# Designing a minibinder against an MmcQ/YjbR family protein

A phenylalanine in one of the target's loops reaches into the binder, where side chains from two helices close around it. The target is an MmcQ/YjbR family DNA-binding protein from Actinomycetes, and the binder is a helical miniprotein of 79 residues.

Target sequence: MASPDDVRTVALGLPEVDEKPHFGMPAFRVADKGFASVTKDHRRLFLHLDVADIEAELVHGDCQRLTRGATLIGLDADLMALDAERLQRLLLAAWRHRAPKKVLGRYES

Starting binder: GYDEVLSKLGIWFPDAEDPDFDGKEDLKDPEFQSLIREFIRIAREKGVSEDLIREVEYLQNRDFKALYKVLEKIVSLLQ

Co-folded model of the target and the binder:
């Protein structure tokens, strides 16, 4: 079962990530782009993901679409439902989705 | 409640410090505007000054990044 500290540890281990809380919520960005945040009640993890990753994760039946208005932007997941491997995989996928090409080039080369 | 409104508002501002993002389309979104109105209602209940509330009301359809800064200031005051 993942905690906000687990999210922080994994996210800050990724290249070019810093923490910039939004409205008191733990939130993480790569370069100036947010990719993950934890809700104020510390129960939900919001992840920005591309559509393919969202659809693949929804098959498990334990998370929800995250939308901004009419736009599908990511996933809303229950932190209590995430084990360490799933948390690491999803945070990496969110980071890849939001990372600038220059950052991705350094990471993947 | 207040924490839920803050969590939902956070969905709209992950790019607030991205220099290439200005948020003009986000300001027009009815869901966004509804969240700002709910934030204002709660802020009044919690005793936030009418000067700050008017600043939010002025910015909420004009300047996404300035709005973000005023909202964060209000949230900091309400801690």
């Amino acid at each position: 079962m993942a905690s906000p500290d687990d999210v922080r540890t994994v996210a800050l281990g990724l290249p070019e990530v810093d923490e910039k809380p939004h409205f008191g919520m733990p939130a993480f960005r790569v370069a100036d782009k947010g990719f993950a945040s934890v809700t104020k009640d510390h129960r939900r993890l919001f992840l920005h993901l591309d559509v393919a990753d969202i659809e693949a994760e929804l098959v498990h039946g334990d998370c929800q679409r995250l939308t901004r208005g009419a736009t599908l932007i990511g996933l809303d997941a229950d932190l209590m439902a995430l084990d360490a491997e799933r948390l690491q995989r999803l945070l990496l996928a969110a980071w890849r989705h939001r990372a600038p090409k220059k950052v991705l080039g350094r990471y993947e080369s | 409640g207040y924490d839920e409104v803050l969590s939902k508002l956070g969905i709209w501002f992950p790019d607030a410090e991205d220099p290439d993002f200005d948020g003009k389309e986000d300001l027009k979104d009815p869901e966004f505007q509804s969240l700002i109105r709910e934030f204002i209602r709660i802020a009044r209940e919690k005793g936030v000054s009418e000067d700050l509330i008017r600043e939010v009301e002025y910015l909420q359809n004009r300047d996404f990044k300035a709005l973000y800064k005023v909202l964060e200031k209000i949230v900091s005051l309400l801690q």

All structures and binding outcomes here are computed predictions, and none has been measured.

That phenylalanine is the target's Phe23. Around it sit the binder's Leu6, Leu9 and Phe13 from helix 1, and Tyr68, Leu71, Glu72 and Val75 from helix 5. Helix 1 also runs across target strands bearing Phe46, His48 and Leu66, while the binder's Asp15, Glu17 and Asp18 pair with basic target residues. Each mutant makes one change to the best design so far and is compared with it.

## Helix 1 and the edges of the site

D29S shortens a binder loop aspartate that only grazes the target's Gly69 and Ala70. The variant is predicted to keep the affinity of the starting design. Ser29 finds no lasting partner. Elsewhere, backbone hydrogen bonds form to the target's His22 and Arg68 and a salt bridge to its Lys33 drops out, with no evident net effect. The change is not kept.

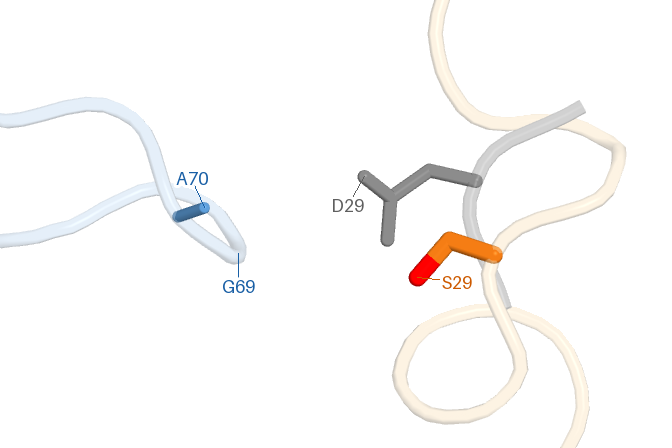
D29S near the target's Gly69 and Ala70, with the old side chain in gray, the new one in orange and target residues in blue. The close-ups each come from a single predicted structure, whose polar contacts are dashed; the description keeps to bonds found in a majority of the models.

S7P puts proline in helix 1, where serine rests against the target's Thr39. After this change, the binder is expected to bind as before. Pro7 meets the target's Phe46 instead. Proline often disrupts helices, but the model accommodates it here. Ser7 stays.

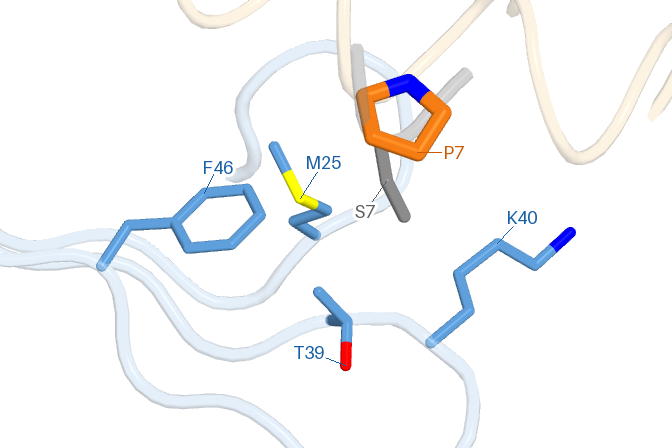
S7P with the target's Met25, Thr39, Lys40 and Phe46.

E17K reverses the charge of a binder loop residue that forms salt bridges with the target's Lys20 and Arg29. The modelled interaction is essentially undisturbed. Lys17 pairs with the target's Asp32, while the binder's Asp15 and Asp18 lose their bridges. With both acidic and basic partners in reach, this edge seems to accept either charge. Glu17 is retained.

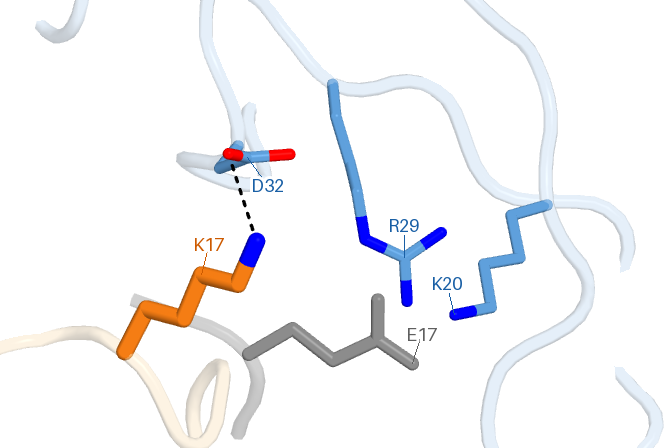
E17K among the target's Lys20, Arg29 and Asp32.

E31A trims a glutamate in binder helix 3 that just brushes the target's Gly69. The variant should keep the same predicted affinity. Alanine makes equally faint contact, suggesting that the acid contributes little, and the change is set aside.

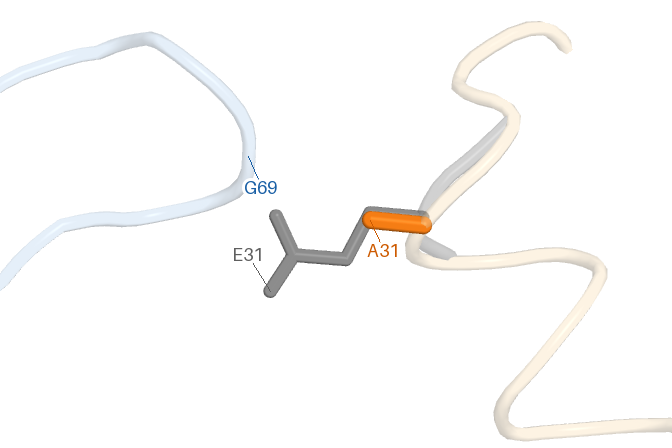
E31A near the target's Gly69.

## The helices around the target's Phe23

E72I replaces a helix 5 glutamate that lies against the target's Phe23 and hydrogen-bonds to its backbone. Afterwards, the binder is predicted to bind about as well. Isoleucine keeps the packing but cannot make the hydrogen bond. Helix 1 meanwhile gains contacts with the target's His22 and Phe46, which may compensate. Glu72 remains.

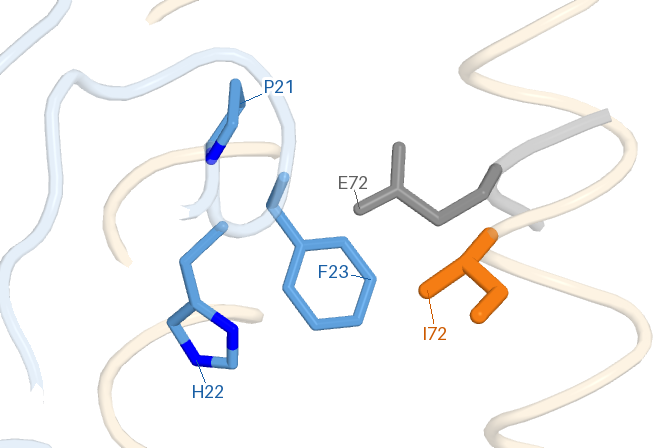
E72I beside the target's Pro21, His22 and Phe23.

L6G removes a helix 1 side chain that touches the target's Phe23 and Lys40. The change undermines the computed interaction. Glycine scarcely reaches Phe23, so the ring probably loses part of its nonpolar cover, and glycine's flexibility may also weaken the helix. Leu6 stays.

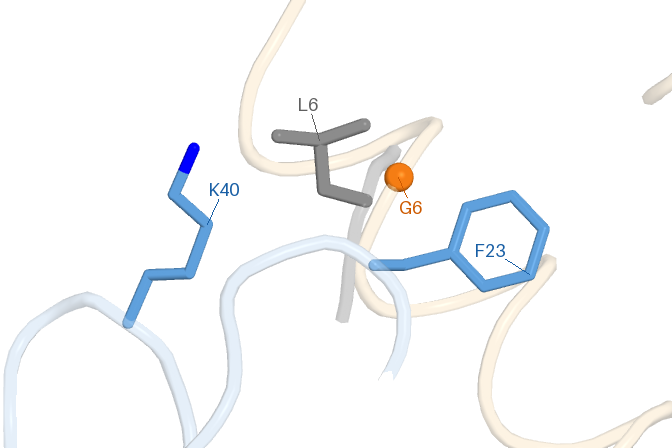
L6G with the target's Phe23 and Lys40.

## Helix 4, away from the interface

Q60K changes a binder glutamine that has no persistent contact with the target. The variant is predicted to gain affinity. Lys60 has no persistent contact either, and the only difference at the interface is that the binder's Asp18 now leans on the target's Lys33 without a salt bridge. The contacts do not explain the gain. Q60K is carried forward.

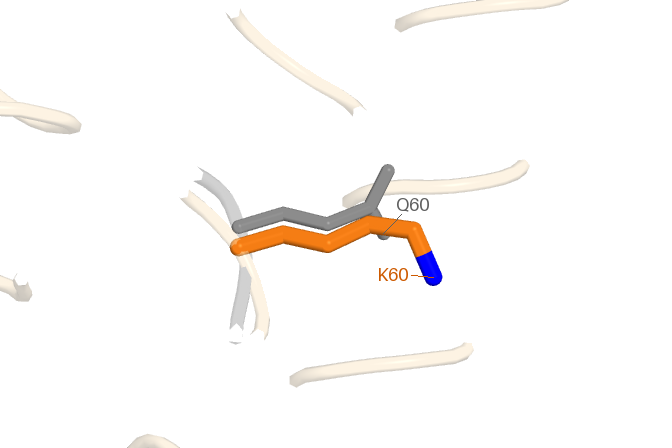
Q60K, with no target residue close enough to be drawn.

## Helix 1 on the target's strands

P14W places a large aromatic side chain near the end of helix 1, where proline touches the target's His48 and Arg68. After the change, the binder is predicted to bind far more tightly. Trp14 lies against the target's Gly34, Phe46, Leu47, His48, Leu66 and Ile73. Nearby, the binder's Gly10 gains a backbone hydrogen bond to the target's His22, and its Asp15 gains a salt bridge to Arg68. The indole probably buries a largely nonpolar patch that proline is too small to cover. The best design so far now carries Q60K and P14W.

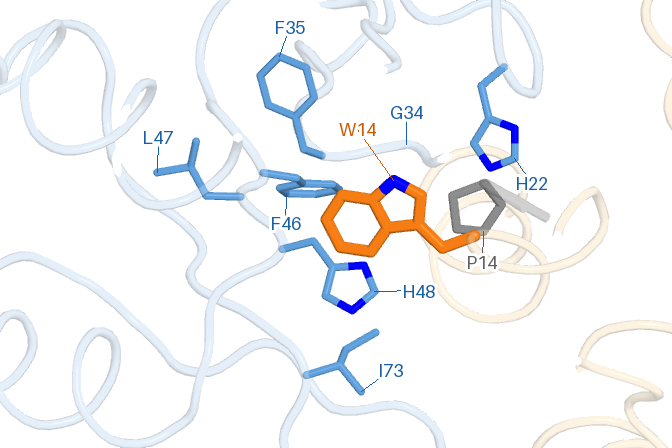
P14W among the target's His22, Gly34, Phe35, Phe46, Leu47, His48 and Ile73.

S7I enlarges the binder's serine, which now touches the target's Phe46. The modelled interaction holds steady. Ile7 reaches both Thr39 and Phe46 on the target, but the binder's Ile11 loses contact with Phe46, so packing may simply be redistributed. The change is not adopted.

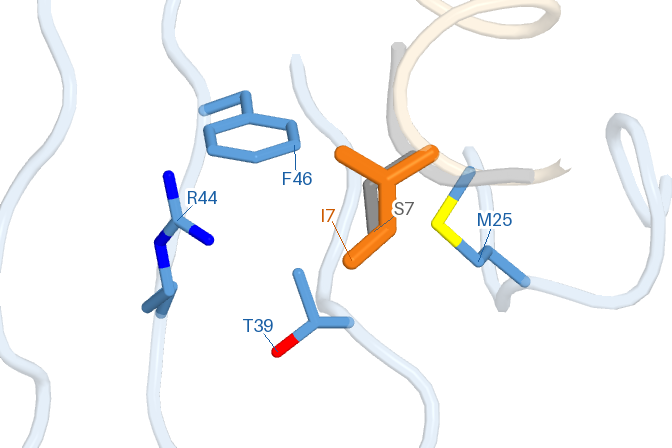
S7I with the target's Met25, Thr39, Arg44 and Phe46.

## Polar and nonpolar contacts in helices 5 and 1

E72K reverses the charge of the binder glutamate that touches the target's Phe23 and hydrogen-bonds to its backbone. The variant is expected to lose affinity. Lys72 makes neither contact and sits near the target's Lys20, so repulsion between like charges probably adds to the cost. The change is dropped.

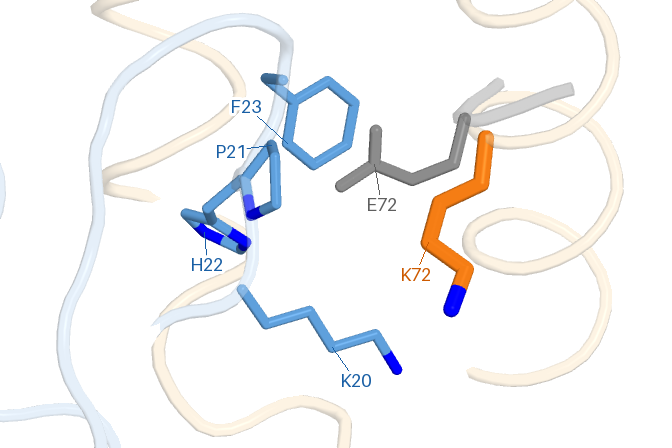
E72K near the target's Lys20, Pro21, His22 and Phe23.

E72L offers a nonpolar side chain in place of the same glutamate and its hydrogen bond. With it, the binder is predicted to bind more loosely. Leucine still touches the target's Phe23, but the hydrogen bond is gone and the binder's Tyr68 leaves the target's His22. Packing alone seems insufficient in this design. Isoleucine is tolerated in the starting design, so either side-chain shape or the intervening changes may matter. Glu72 stays.

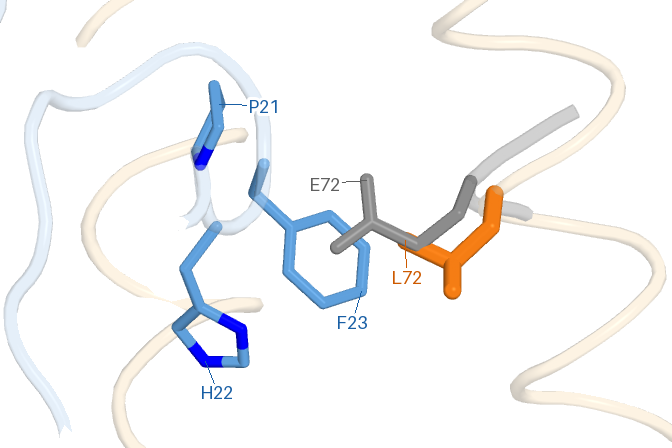
E72L beside the target's Pro21, His22 and Phe23.

W14D puts a small acid in place of the binder tryptophan that spans the target's strands from Gly34 to Phe46 and Ile73. The computed interaction is severely undermined. Asp14 hydrogen-bonds to the target's His48 but gives up the broad packing. Together with the proline comparison, this suggests that the patch rewards a large nonpolar surface, for which a hydrogen bond is a poor substitute. Trp14 is retained.

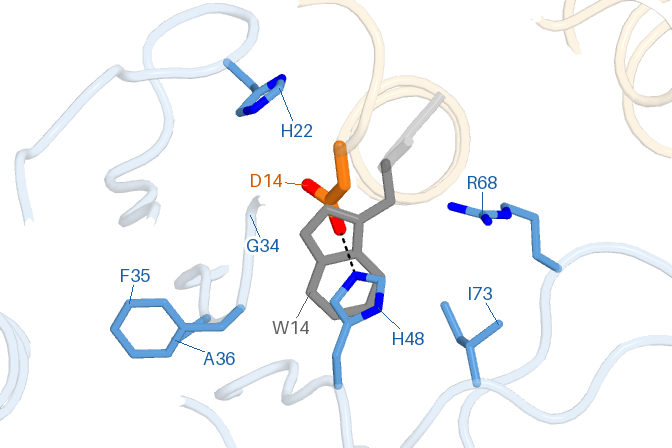
W14D with the target's His22, Gly34, Phe35, Ala36, His48, Arg68 and Ile73.

E72D keeps the charge of the binder glutamate at the target's Phe23 but shortens it by one methylene group. The variant is predicted to lose affinity. Asp72 holds no stable contact with the target, and the binder's Tyr68 again parts from the target's His22. Negative charge is apparently not enough without the length to reach the loop. Glu72 is kept.

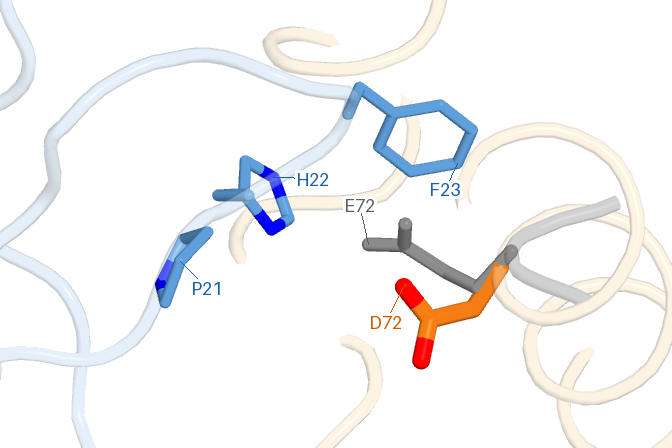
E72D beside the target's Pro21, His22 and Phe23.

## The start of helix 1

S7R introduces a long, positive side chain where the binder's serine meets the target's Phe46. After the change, modelled binding is much as before. Arg7 touches the target's Thr39 and Phe46, and the binder's Asp3 gains a salt bridge to the target's Lys40. Proline, isoleucine and arginine all leave the prediction about level, which marks position 7 as permissive. Serine stays.

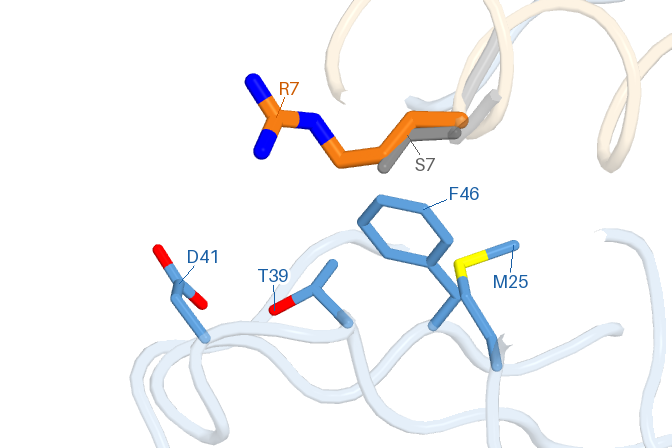
S7R with the target's Met25, Thr39, Asp41 and Phe46.

D3E lengthens a binder acid that rests against the target's Lys40. The predicted interaction is undisturbed. Glu3 makes the same contact, so the added reach appears to bring nothing. The change is set aside.

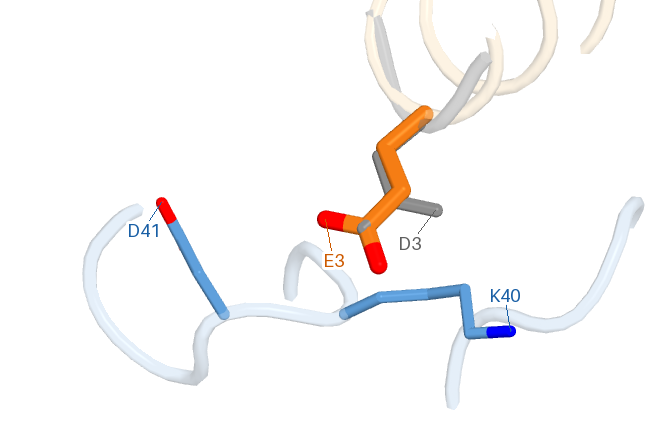
D3E near the target's Lys40 and Asp41.

## The leucines beside the target's Phe23

L71I swaps a helix 5 leucine in contact with the target's Phe23 for its isomer. The variant is expected to lose affinity. Ile71 still meets the ring, but the binder's Tyr68 loses contact with the target's His22. Branching closer to the backbone may disturb the fit around this loop, and a new salt bridge from the binder's Asp3 to the target's Lys40 does not make up for it. Leu71 remains.

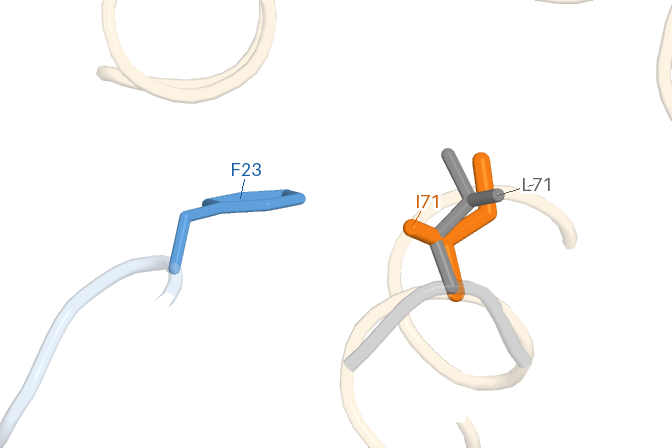
L71I against the target's Phe23.

L9F puts an aromatic ring in place of a helix 1 leucine that also lines the space for the target's Phe23. Afterwards, the binder is predicted to bind more loosely. Phe9 touches Phe23, but the binder's Gly10 loses its hydrogen bond to the target's His22, and its Ser7 comes away from Phe46. The extra bulk may push helix 1 slightly out of place. Leu9 stays.

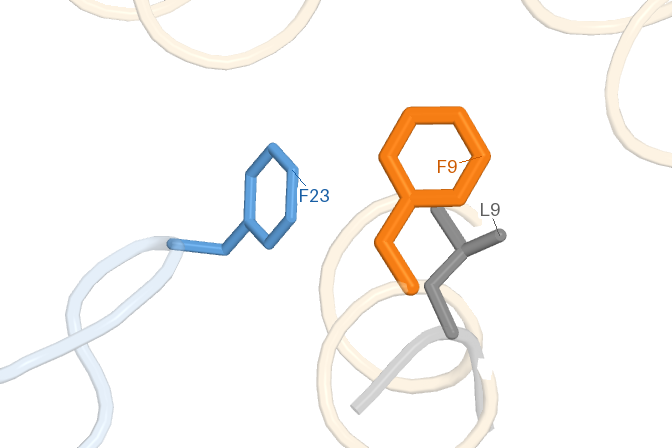
L9F against the target's Phe23.

## Facing the target's Arg68 and Gly69

D29E extends the binder loop aspartate that skims the target's Gly69. The computed interaction is about the same. Like serine at this position, glutamate finds no lasting partner, suggesting that the position lies outside the working interface. Asp29 is retained.

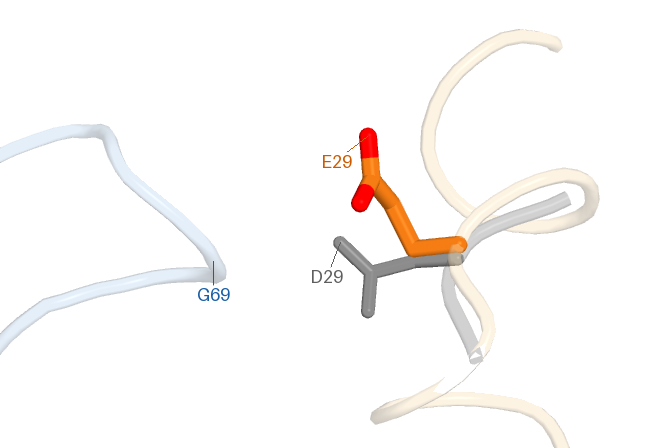
D29E near the target's Gly69.

D26L replaces an aspartate in binder helix 2 that forms a salt bridge with the target's Arg68. The variant is predicted to gain affinity. Leu26 lies against the same arginine, whose methylene chain and flat guanidinium group offer surface for packing. The binder's Asp15 still pairs with the charge, so a second acid may be worth less than nonpolar cover. D26L is carried forward.

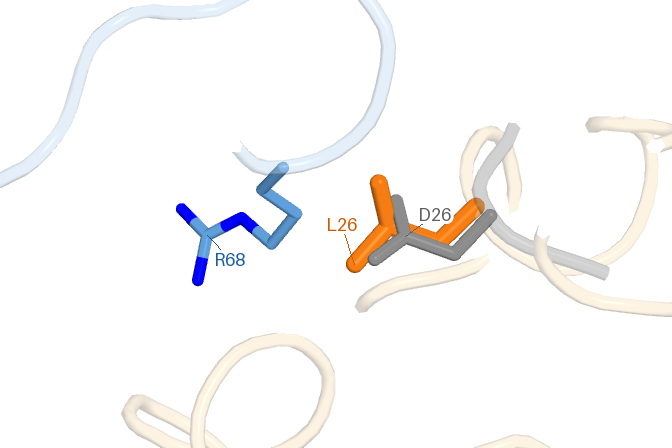
D26L beside the target's Arg68.

## What this target wants from a binder

The best design overall combines P14W, D26L and Q60K. It has a confidently modelled interface and is predicted to bind far better than the starting design.

Final binder: GYDEVLSKLGIWFWDAEDPDFDGKELLKDPEFQSLIREFIRIAREKGVSEDLIREVEYLKNRDFKALYKVLEKIVSLLQ

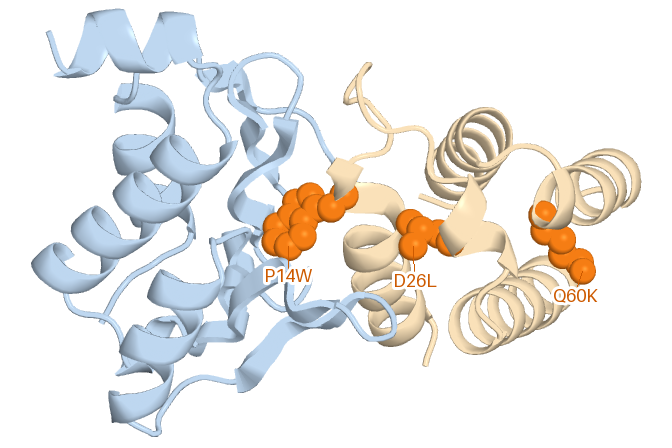
The final complex, with the target in pale blue, the binder in pale orange and the side chains that differ from the start as orange spheres.

The predictions favor a large aromatic side chain on the target's strand patch around Phe46, His48, Leu66 and Ile73. Tryptophan at binder position 14 gives the largest predicted gain, with Ile11 alongside it. Proline there fares far worse, as does aspartate.

They also favor a close-fitting enclosure for the target's Phe23, with leucines at binder positions 6, 9 and 71. The substitutions to avoid are glycine at 6, phenylalanine at 9 and isoleucine at 71. The binder's Phe13, Tyr68 and Val75 complete the enclosure, though they are not varied here. At position 72, glutamate supplies both packing and a hydrogen bond to the target's backbone, and it is preferred to aspartate, lysine or leucine once Trp14 is present.

At the target's Arg68, the predictions favor leucine at binder position 26, with Asp15 supplying the opposite charge. Lysine at 60 is favored for reasons the contacts leave open. Binder positions 3, 7, 17, 29 and 31 tolerate the substitutions tried, with no clear predicted gain.